The target is the bacterial large ribosomal subunit protein uL24: MKLKKGDTVIVIAGKDKGKTGEITQVSPKSNKVKVAGVNTAKRHTAARGQTANTGGIIDKDMPVDASNVMLVHKGKPTRVGYKIKADGTKVRVAKSTGDEI

The starting binder is a nanobody of 126 residues: QVQLQESGGGLVQAGGSLRLSCAASGRTSGIAFTGWYRQAPGKEREFVATISWNDVTFYADSVKGRFTISRDNAKNTVYLQMNSLKPEDTAVYYCAALELLGRYYYSDDTLYETYWGQGTQVTVSS

Predicted complex (target, then binder):
Amino acid sequence: MKLKKGDTVIVIAGKDKGKTGEITQVSPKSNKVKVAGVNTAKRHTAARGQTANTGGIIDKDMPVDASNVMLVHKGKPTRVGYKIKADGTKVRVAKSTGDEI
Amino acid sequence: QVQLQESGGGLVQAGGSLRLSCAASGRTSGIAFTGWYRQAPGKEREFVATISWNDVTFYADSVKGRFTISRDNAKNTVYLQMNSLKPEDTAVYYCAALELLGRYYYSDDTLYETYWGQGTQVTVSS
Repeated sequence: MKLKKGDTVIVIAGKDKGKTGEITQVSPKSNKVKVAGVNTAKRHTAARGQTANTGGIIDKDMPVDASNVMLVHKGKPTRVGYKIKADGTKVRVAKSTGDEI
Repeated sequence: QVQLQESGGGLVQAGGSLRLSCAASGRTSGIAFTGWYRQAPGKEREFVATISWNDVTFYADSVKGRFTISRDNAKNTVYLQMNSLKPEDTAVYYCAALELLGRYYYSDDTLYETYWGQGTQVTVSS
């Protein structure tokens, strides 16, 4: 998978189209990513600890298909490619500009 | 279609500050990023800063720590606060808005469309 944890991405399709966020988890085998604040779901929690009377609802970020997001580089969406540098290292590049990410 | 109007450019001494404004009018639904690019004479237009509709900001390395982008949703206006200005910041500054296109136009060239303002001149004297 060309996307990595820590990448900033924008959602390009679906209910969260236009949201920008950071990848918090990648799942290469399923081609899914979790993006902070994207595809959230509500879950009920039991009250616990020092605030036992405040049991409530929390938001959980659920995986989205990696094909529904794009990396944001220099403020605009781009597809990701690879380049082999002269010293043999493989780096990611923004396909739109050729710039190393 | 969205229309963009820049204001706030001018002449300033090195070390000074200016605040640029970009007011958006017309249809603004679908705009994912709004921001600023600049072009000095004889150079290509270069990225300066953008802000997403959910307030994620991006800056060129050359302006980080000196420029701040912000948005006032009530006015449909994006601001660029430019501090510690240098002569190399001299350029025409263009507001740009980026609209996401639908998935069936999926290619690197057609994923989004950019709308441009007319530009505002910033001149920083030494």

The site on the target comprises strand residues Thr8, Ile10, Val11, Gly18 to Gly21, Met70, Val72, Lys76 and Pro77, and loop residues Ile12, Lys17, Lys74, Gly75 and Arg79. Numbering runs sequentially along each chain and follows no antibody scheme. Every structure and outcome here is computed, and none has been confirmed by experiment.

At the start, the binder's CDR1 sets Phe33 against the target's Ile10, Val72 and Pro77. In CDR2, Trp53, Asn54 and Val56 line the target strand from Gly18 to Thr20, while Phe58 lies over the target's Thr8, Thr20, Val72 and Gly75. Framework residue Phe47 meets the target's Lys74 and Gly75. From CDR3, Leu100 covers the target's Ile10, Ile12 and Lys17, while Asp108, Leu111 and Tyr112 reach the target's Arg79, Met70 and Pro77, respectively. Each variant is made from the best design so far and compared with it.

After Thr50Tyr+Tyr112Glu, does predicted binding go down? Yes, it falls sharply. Beforehand, the binder's Thr50 in CDR2 only grazes the target's Gly75, and its Tyr112 rests on the target's Pro77. The variant cannot be placed on the target with confidence, so its contacts are unknown. Glutamate may be a poor substitute for an aromatic ring against proline, or tyrosine may fit badly at position 50, but the two effects cannot be separated. Neither edit is kept.

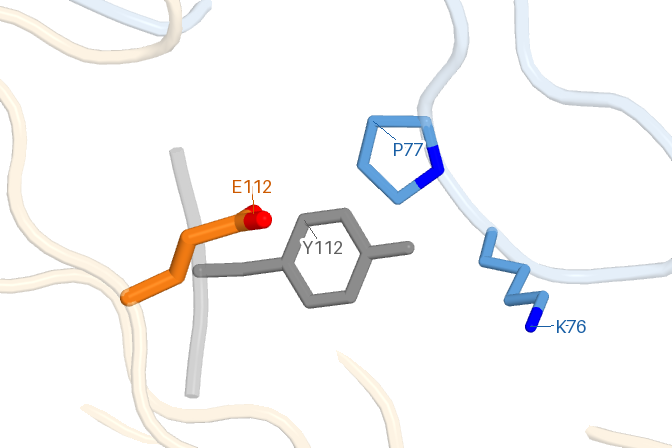
Tyr112Glu is shown with the variant laid onto the earlier design's pose, the old side chain in gray, the new one in orange and the target's Lys76 and Pro77 in blue. Only one of the repeated predictions is pictured each time, with dashes for its possible hydrogen bonds; only those that persist from model to model count as bonds in the text.

Is Leu100Tyr+Tyr106Leu a gain, a loss or neutral for predicted binding? A large loss. Both edits lie in CDR3, where Leu100 fits against the target's Ile10, Ile12 and Lys17, and Tyr106 just brushes the target's Ile12. No reliable pose emerges after the exchange. Leucine suits a patch made of isoleucines, and a longer, rigid tyrosine may not settle there, although the edit at 106 could share the blame. The starting design stays.

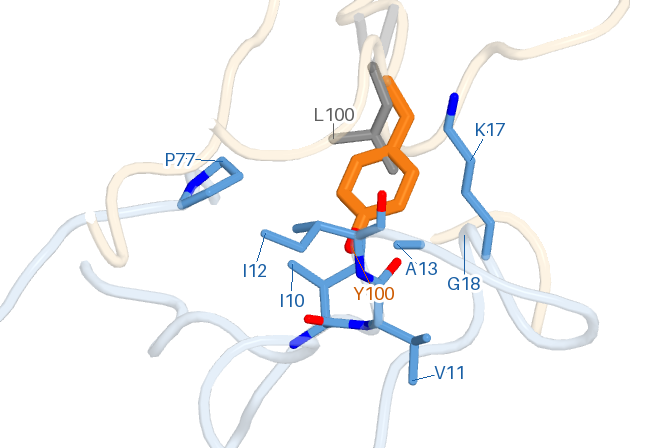
Leu100Tyr is overlaid on the earlier design's pose, near target residues including Ile10, Ile12 and Lys17.

Does Phe33Trp+Arg103Lys weaken or strengthen modelled binding? It weakens it greatly. The binder's Phe33 occupies the hydrophobic surface formed by the target's Ile10, Val72 and Pro77, whereas Arg103 in CDR3 makes only glancing contact with the target's Ile12 and Ser67. The variant has no dependable placement. Since lysine preserves the charge at a peripheral position, crowding by the larger tryptophan is the likelier cause, though this pair does not prove it. Both edits are dropped.

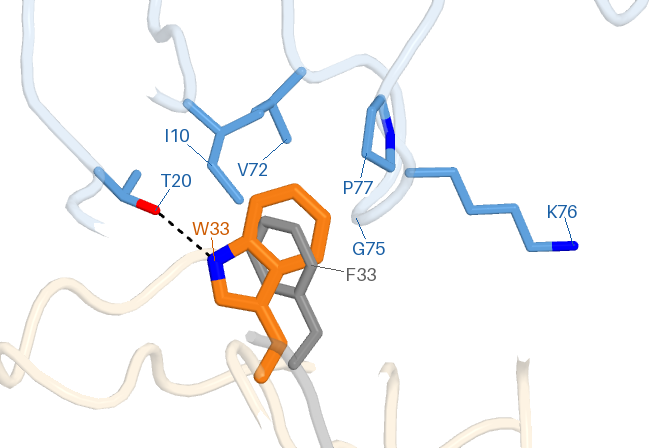
Phe33Trp is shown with target residues including Ile10, Val72 and Pro77.

Does predicted binding drop with Thr50His+Trp53Ser? No, it stays about level. Where the binder's Thr50 only skims the target's Gly75, His50 presses against it and hydrogen bonds to its backbone. The binder's Ser53 keeps the hydrogen bond that tryptophan makes to the backbone of the target's Gly18, but gives up the packing on Gly18 and Lys19. The binder's Phe58 also comes off the target's Gly75. Gains and losses may cancel, or each may matter little. The pair is not carried forward.

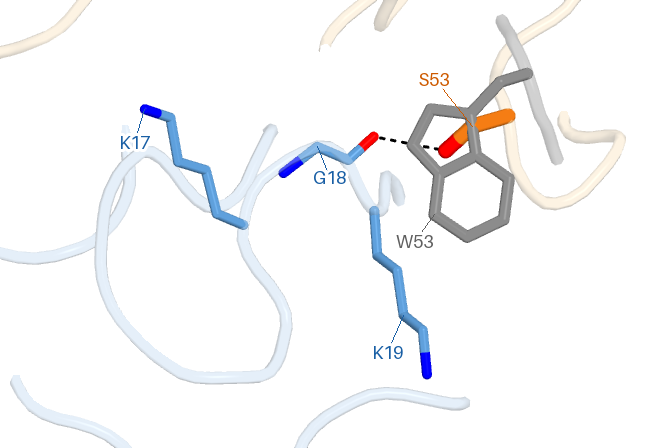
Trp53Ser is shown beside the target's Lys17, Gly18 and Lys19.

Should Asn54Leu be called a gain, a loss or neutral for computed binding? A loss, and a large one. Asn54 in CDR2 lies against the target's Lys19 and Thr20 and hydrogen bonds to the Thr20 backbone. With leucine there, the binder finds no convincing pose. Leucine is of similar size, but its side chain cannot hydrogen bond, which suggests that this polar link to the target strand helps hold CDR2 in place. Asn54 stays.

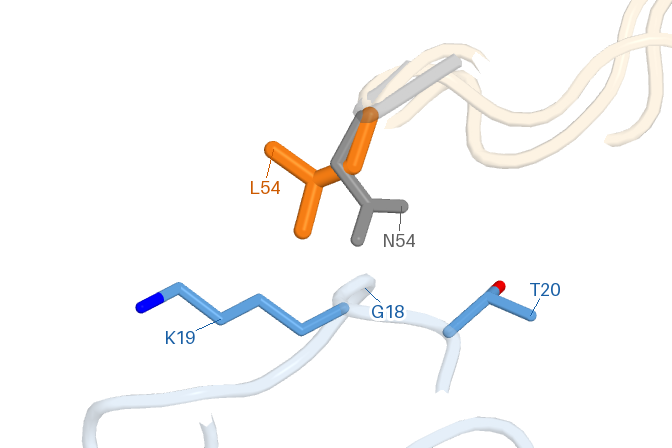
Asn54Leu is superimposed on the earlier design's pose, with the target's Gly18, Lys19 and Thr20.

Is Thr50Leu expected to weaken or strengthen binding? To weaken it. The binder's Thr50 has only a light touch on the target's Gly75, yet the leucine variant cannot be positioned reliably. Size alone is an unlikely reason, because histidine is tolerated here, at least alongside Trp53Ser. A purely nonpolar side chain may be a poor neighbour for the target's loop backbone. The edit is discarded.

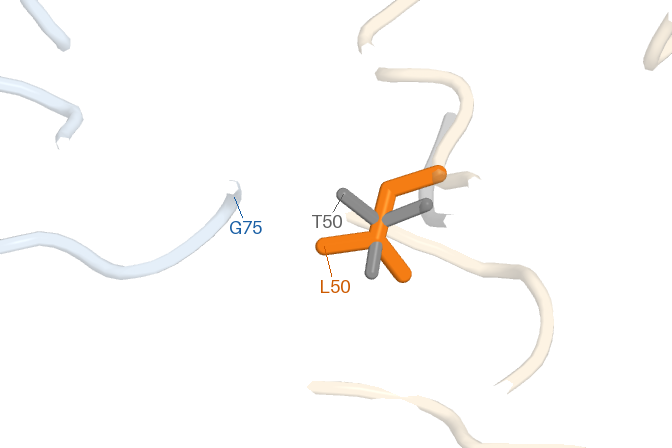
Thr50Leu is shown next to the target's Gly75.

After Gly102Leu, is predicted binding any lower? No, it is much the same. Gly102 in CDR3 hardly reaches the target's Lys17, and leucine does no more. Extra hydrophobic surface presumably earns nothing when the target does not bury it. The starting design remains the best design so far.

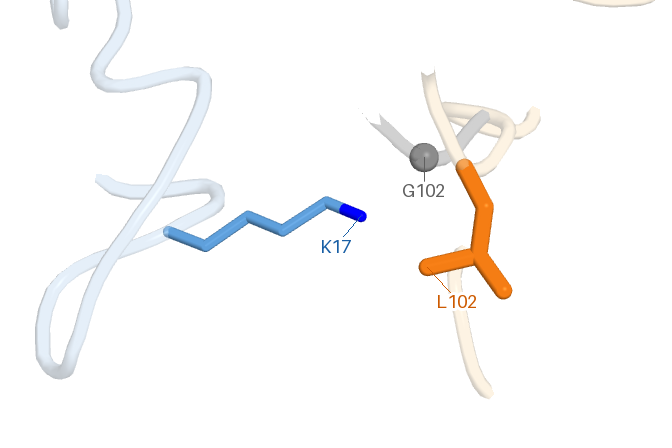
Gly102Leu is shown with the target's Lys17.

Does Phe33Leu count as a gain, a loss or neutral for modelled binding? A gain. The binder's Phe33 touches the target's Ile10, Val72 and Pro77, while Leu33 holds on to Ile10 alone. Its CDR1 neighbour Ala32 now settles on the target's Gly18, and the binder's Phe58 leaves the target's Gly75. The smaller hydrophobic side chain may let CDR1 seat more comfortably, so a residue that touches more of the target is not necessarily the better fit. Phe33Leu is carried forward.

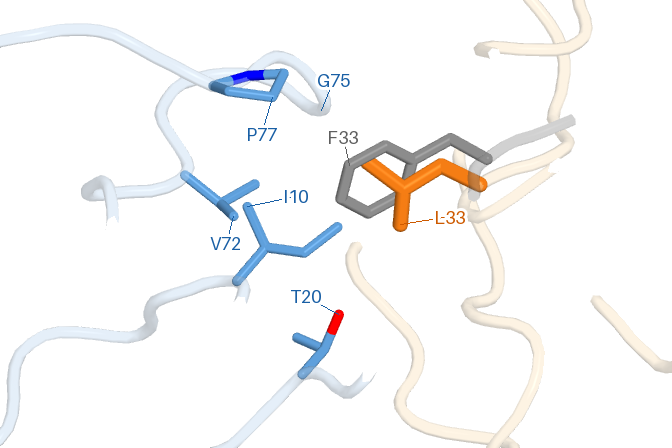
Phe33Leu is shown among the target's Ile10, Thr20, Val72, Gly75 and Pro77.

Does Leu33Ser weaken or strengthen predicted binding? It weakens it. The binder's Leu33 leans on the target's Ile10, but serine makes no consistent contact with the target. It is probably too short to reach the isoleucine, and its hydroxyl offers little to a hydrocarbon surface. Leu33 is retained.

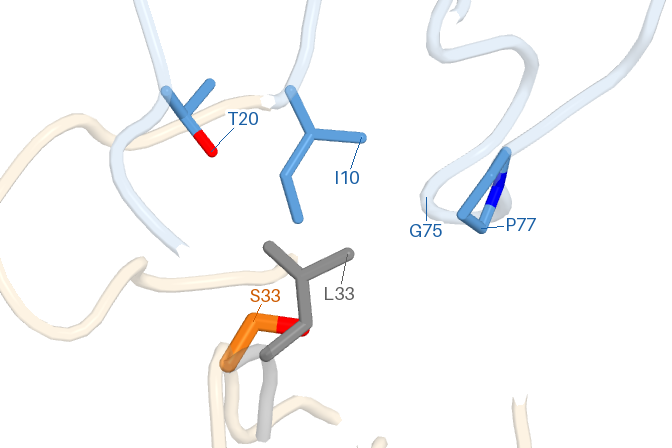
Leu33Ser is shown with the target's Ile10, Thr20, Gly75 and Pro77.

With Leu33Ala, does computed binding go down? Yes, it does. Alanine also loses the target's Ile10, and a new hydrogen bond from the binder's Arg103 to the backbone of the target's Ser67 does not make up for it. Because alanine is nonpolar, the shortcoming it shares with serine appears to be reach. Leucine seems long enough to meet the target without the bulk of an aromatic ring, and it stays.

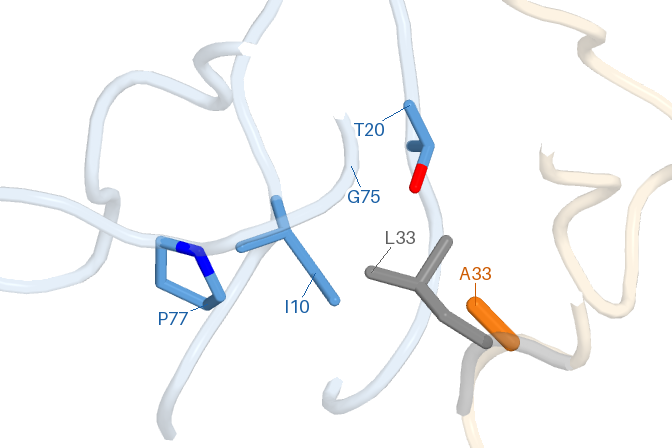
Leu33Ala is shown near the target's Ile10, Thr20, Gly75 and Pro77.

Which describes the predicted effect of Phe58Gln on binding: gain, loss or neutral? Gain. Phe58 in CDR2 spreads over the target's Thr8, Thr20 and Val72. Glutamine keeps the packing on Thr8 and forms a hydrogen bond to the Val72 backbone. Elsewhere, the binder's framework Tyr37 gains a hydrogen bond to the backbone of the target's Lys74, and the binder's Ser52 comes to rest on the target's Thr20. A flexible amide can pair with backbone groups that a phenyl ring can only cover, and it may also let its neighbours approach. Phe58Gln joins Phe33Leu in the best design so far.

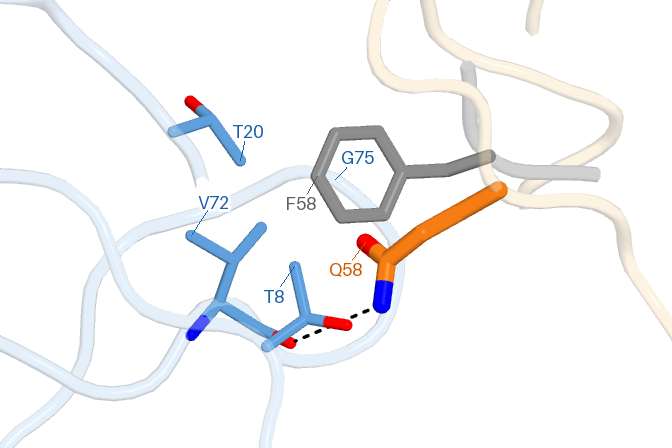
Phe58Gln is shown with the target's Thr8, Thr20, Val72 and Gly75.

Is modelled binding weaker or stronger with Leu101Ser? Neither, it holds steady. Leu101 in CDR3 only brushes the target's Lys17, while Ser101 hydrogen bonds to that residue through its own backbone. The bond brings no evident benefit, perhaps because water competes well for polar groups at the edge of an interface. The edit is not kept.

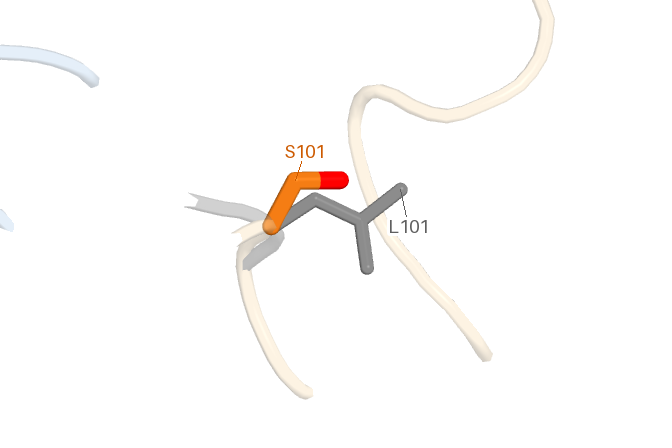
Leu101Ser is shown with no target residue close enough to be drawn.

After Ser52Asp, does predicted binding decline? Yes, it declines. Ser52 in CDR2 sits against the target's Thr20, and aspartate keeps that contact while adding hydrogen bonds to the threonine's side chain and backbone. The binder's Tyr37 and Trp53 also gain bonds to the backbones of the target's Gly75 and Lys17, respectively. However, the binder's Asn54 loses its bond to the target's Thr20 backbone, and the binder's Ala32 and Thr50 lose their packing on the target's Gly18 and Gly75. Disturbing Asn54, or partly burying a charge, may cost more than the new bonds return. Ser52 stays.

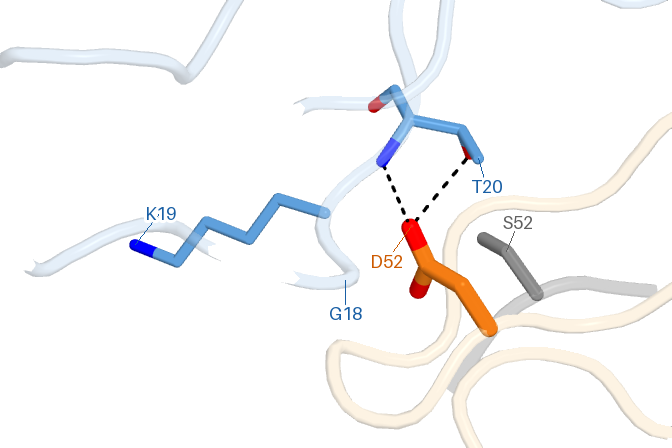
Ser52Asp is shown beside the target's Gly18, Lys19 and Thr20.

Is Gly102Glu a gain, a loss or neutral for expected binding? Neutral. Like glycine and leucine at this CDR3 position, glutamate merely grazes the target's Lys17. Opposite charges are near each other, but no salt bridge appears, which fits a side chain left mostly in solvent. The best design so far is unchanged.

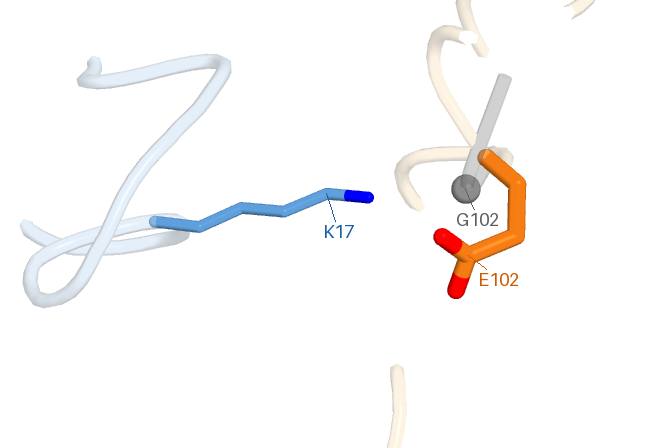
Gly102Glu is shown with the target's Lys17.

Does Trp53Phe+Thr114Met weaken or strengthen predicted binding? It strengthens it. The binder's Phe53 covers the target's Gly18 and Lys19 as tryptophan does, though without the hydrogen bond to the Gly18 backbone. In CDR3, Thr114 has no lasting contact, and Met114 just reaches the target's Lys76. Meanwhile, the binder's Ser52 gains a hydrogen bond to the target's Thr20. The smaller ring may let CDR2 settle along the strand, or methionine may add something at the rim, but neither edit is tested alone. Both are carried forward.

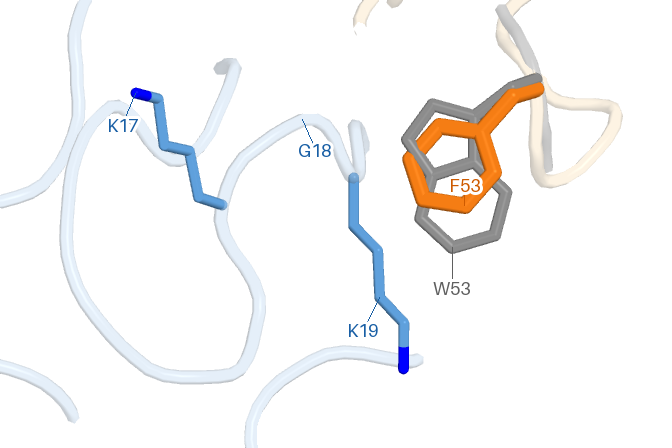
Trp53Phe is shown with the target's Lys17, Gly18 and Lys19.

Does Thr50Ser bring computed binding down? No, it stays level. Threonine and serine at this binder position both make only faint contact with the target's Gly75. The hydroxyl is preserved, and the lost methyl group apparently contributes little. Thr50 is retained.

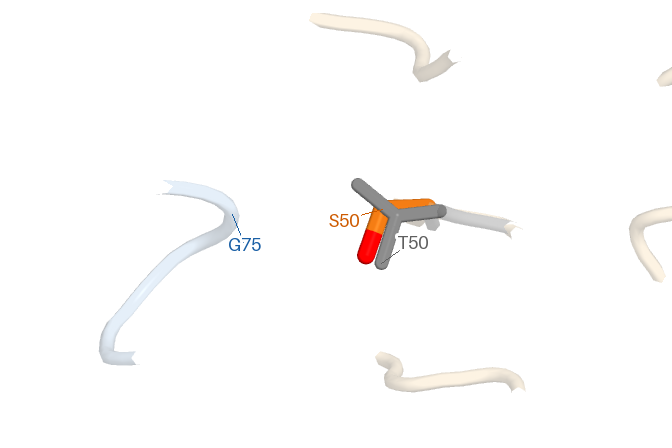
Thr50Ser is shown next to the target's Gly75.

For predicted binding, is Phe53Thr a gain, a loss or neutral? Neutral. The binder's Phe53 lies on the target's Gly18 and Lys19, and threonine trades that packing for a hydrogen bond to the Gly18 backbone. Serine makes the same bond in the earlier paired variant, so this position seems able to use either a ring or a small hydroxyl side chain. Phe53 stays.

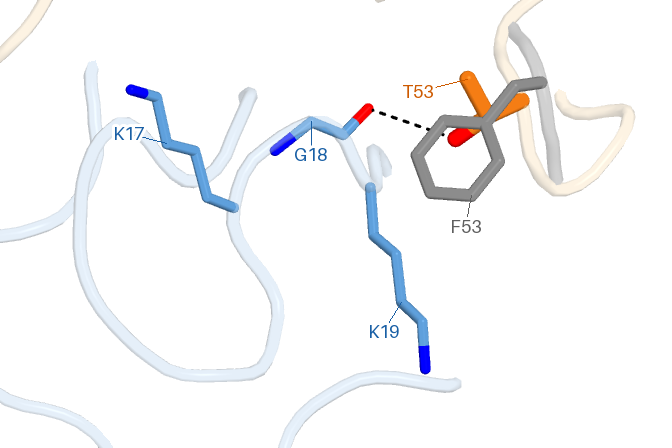
Phe53Thr is shown beside the target's Lys17, Gly18 and Lys19.

The best design overall carries Phe33Leu+Trp53Phe+Phe58Gln+Thr114Met. Its interface is modelled with confidence, and it is predicted to bind far better than the start.

Its sequence is: QVQLQESGGGLVQAGGSLRLSCAASGRTSGIALTGWYRQAPGKEREFVATISFNDVTQYADSVKGRFTISRDNAKNTVYLQMNSLKPEDTAVYYCAALELLGRYYYSDDTLYEMYWGQGTQVTVSS

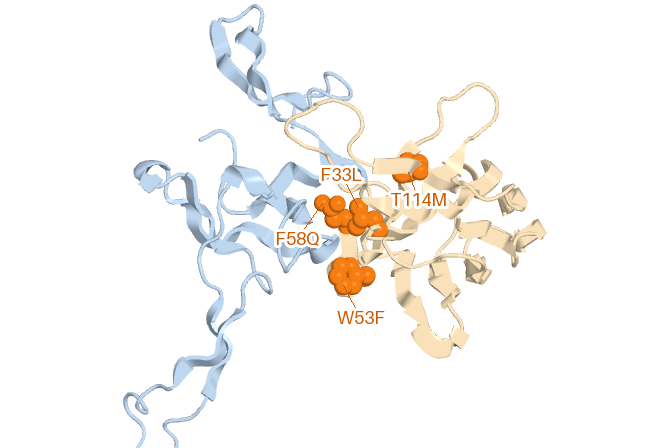
The whole final complex is shown with the target in pale blue, the binder in pale orange and the side chains that differ from the start as orange spheres.

Against this target, the predictions favor a binder that covers the hydrophobic patch with moderately sized side chains. The binder's Leu33 and Leu100 meet the target's Ile10, its Leu111 meets the target's Ile12 and Met70, and its Leu98 and Tyr112 rest on the target's Pro77. The evidence is clearest at binder position 33, where leucine outperforms phenylalanine, alanine and serine.

Around that patch, they favor uncharged polar side chains. The binder's Ser52 and Asn54 hydrogen bond to the target's Thr20, and its Tyr37 bonds to the backbone of the target's Lys74, in the loop that the binder's Phe47 covers. Glutamine is preferred to phenylalanine at binder position 58, although only its packing on the target's Thr8 persists in the final model. Binder position 53 accepts phenylalanine or threonine, position 50 accepts threonine or serine, and positions 101 and 102 are indifferent to the edits tried.

The predictions disfavor a very short side chain at binder position 33, leucine at 50 or 54, and aspartate at 52, despite the hydrogen bonds it adds. They also suggest caution with tryptophan at 33, tyrosine at 50 or 100, and glutamate at 112, though each of these is seen only alongside another edit.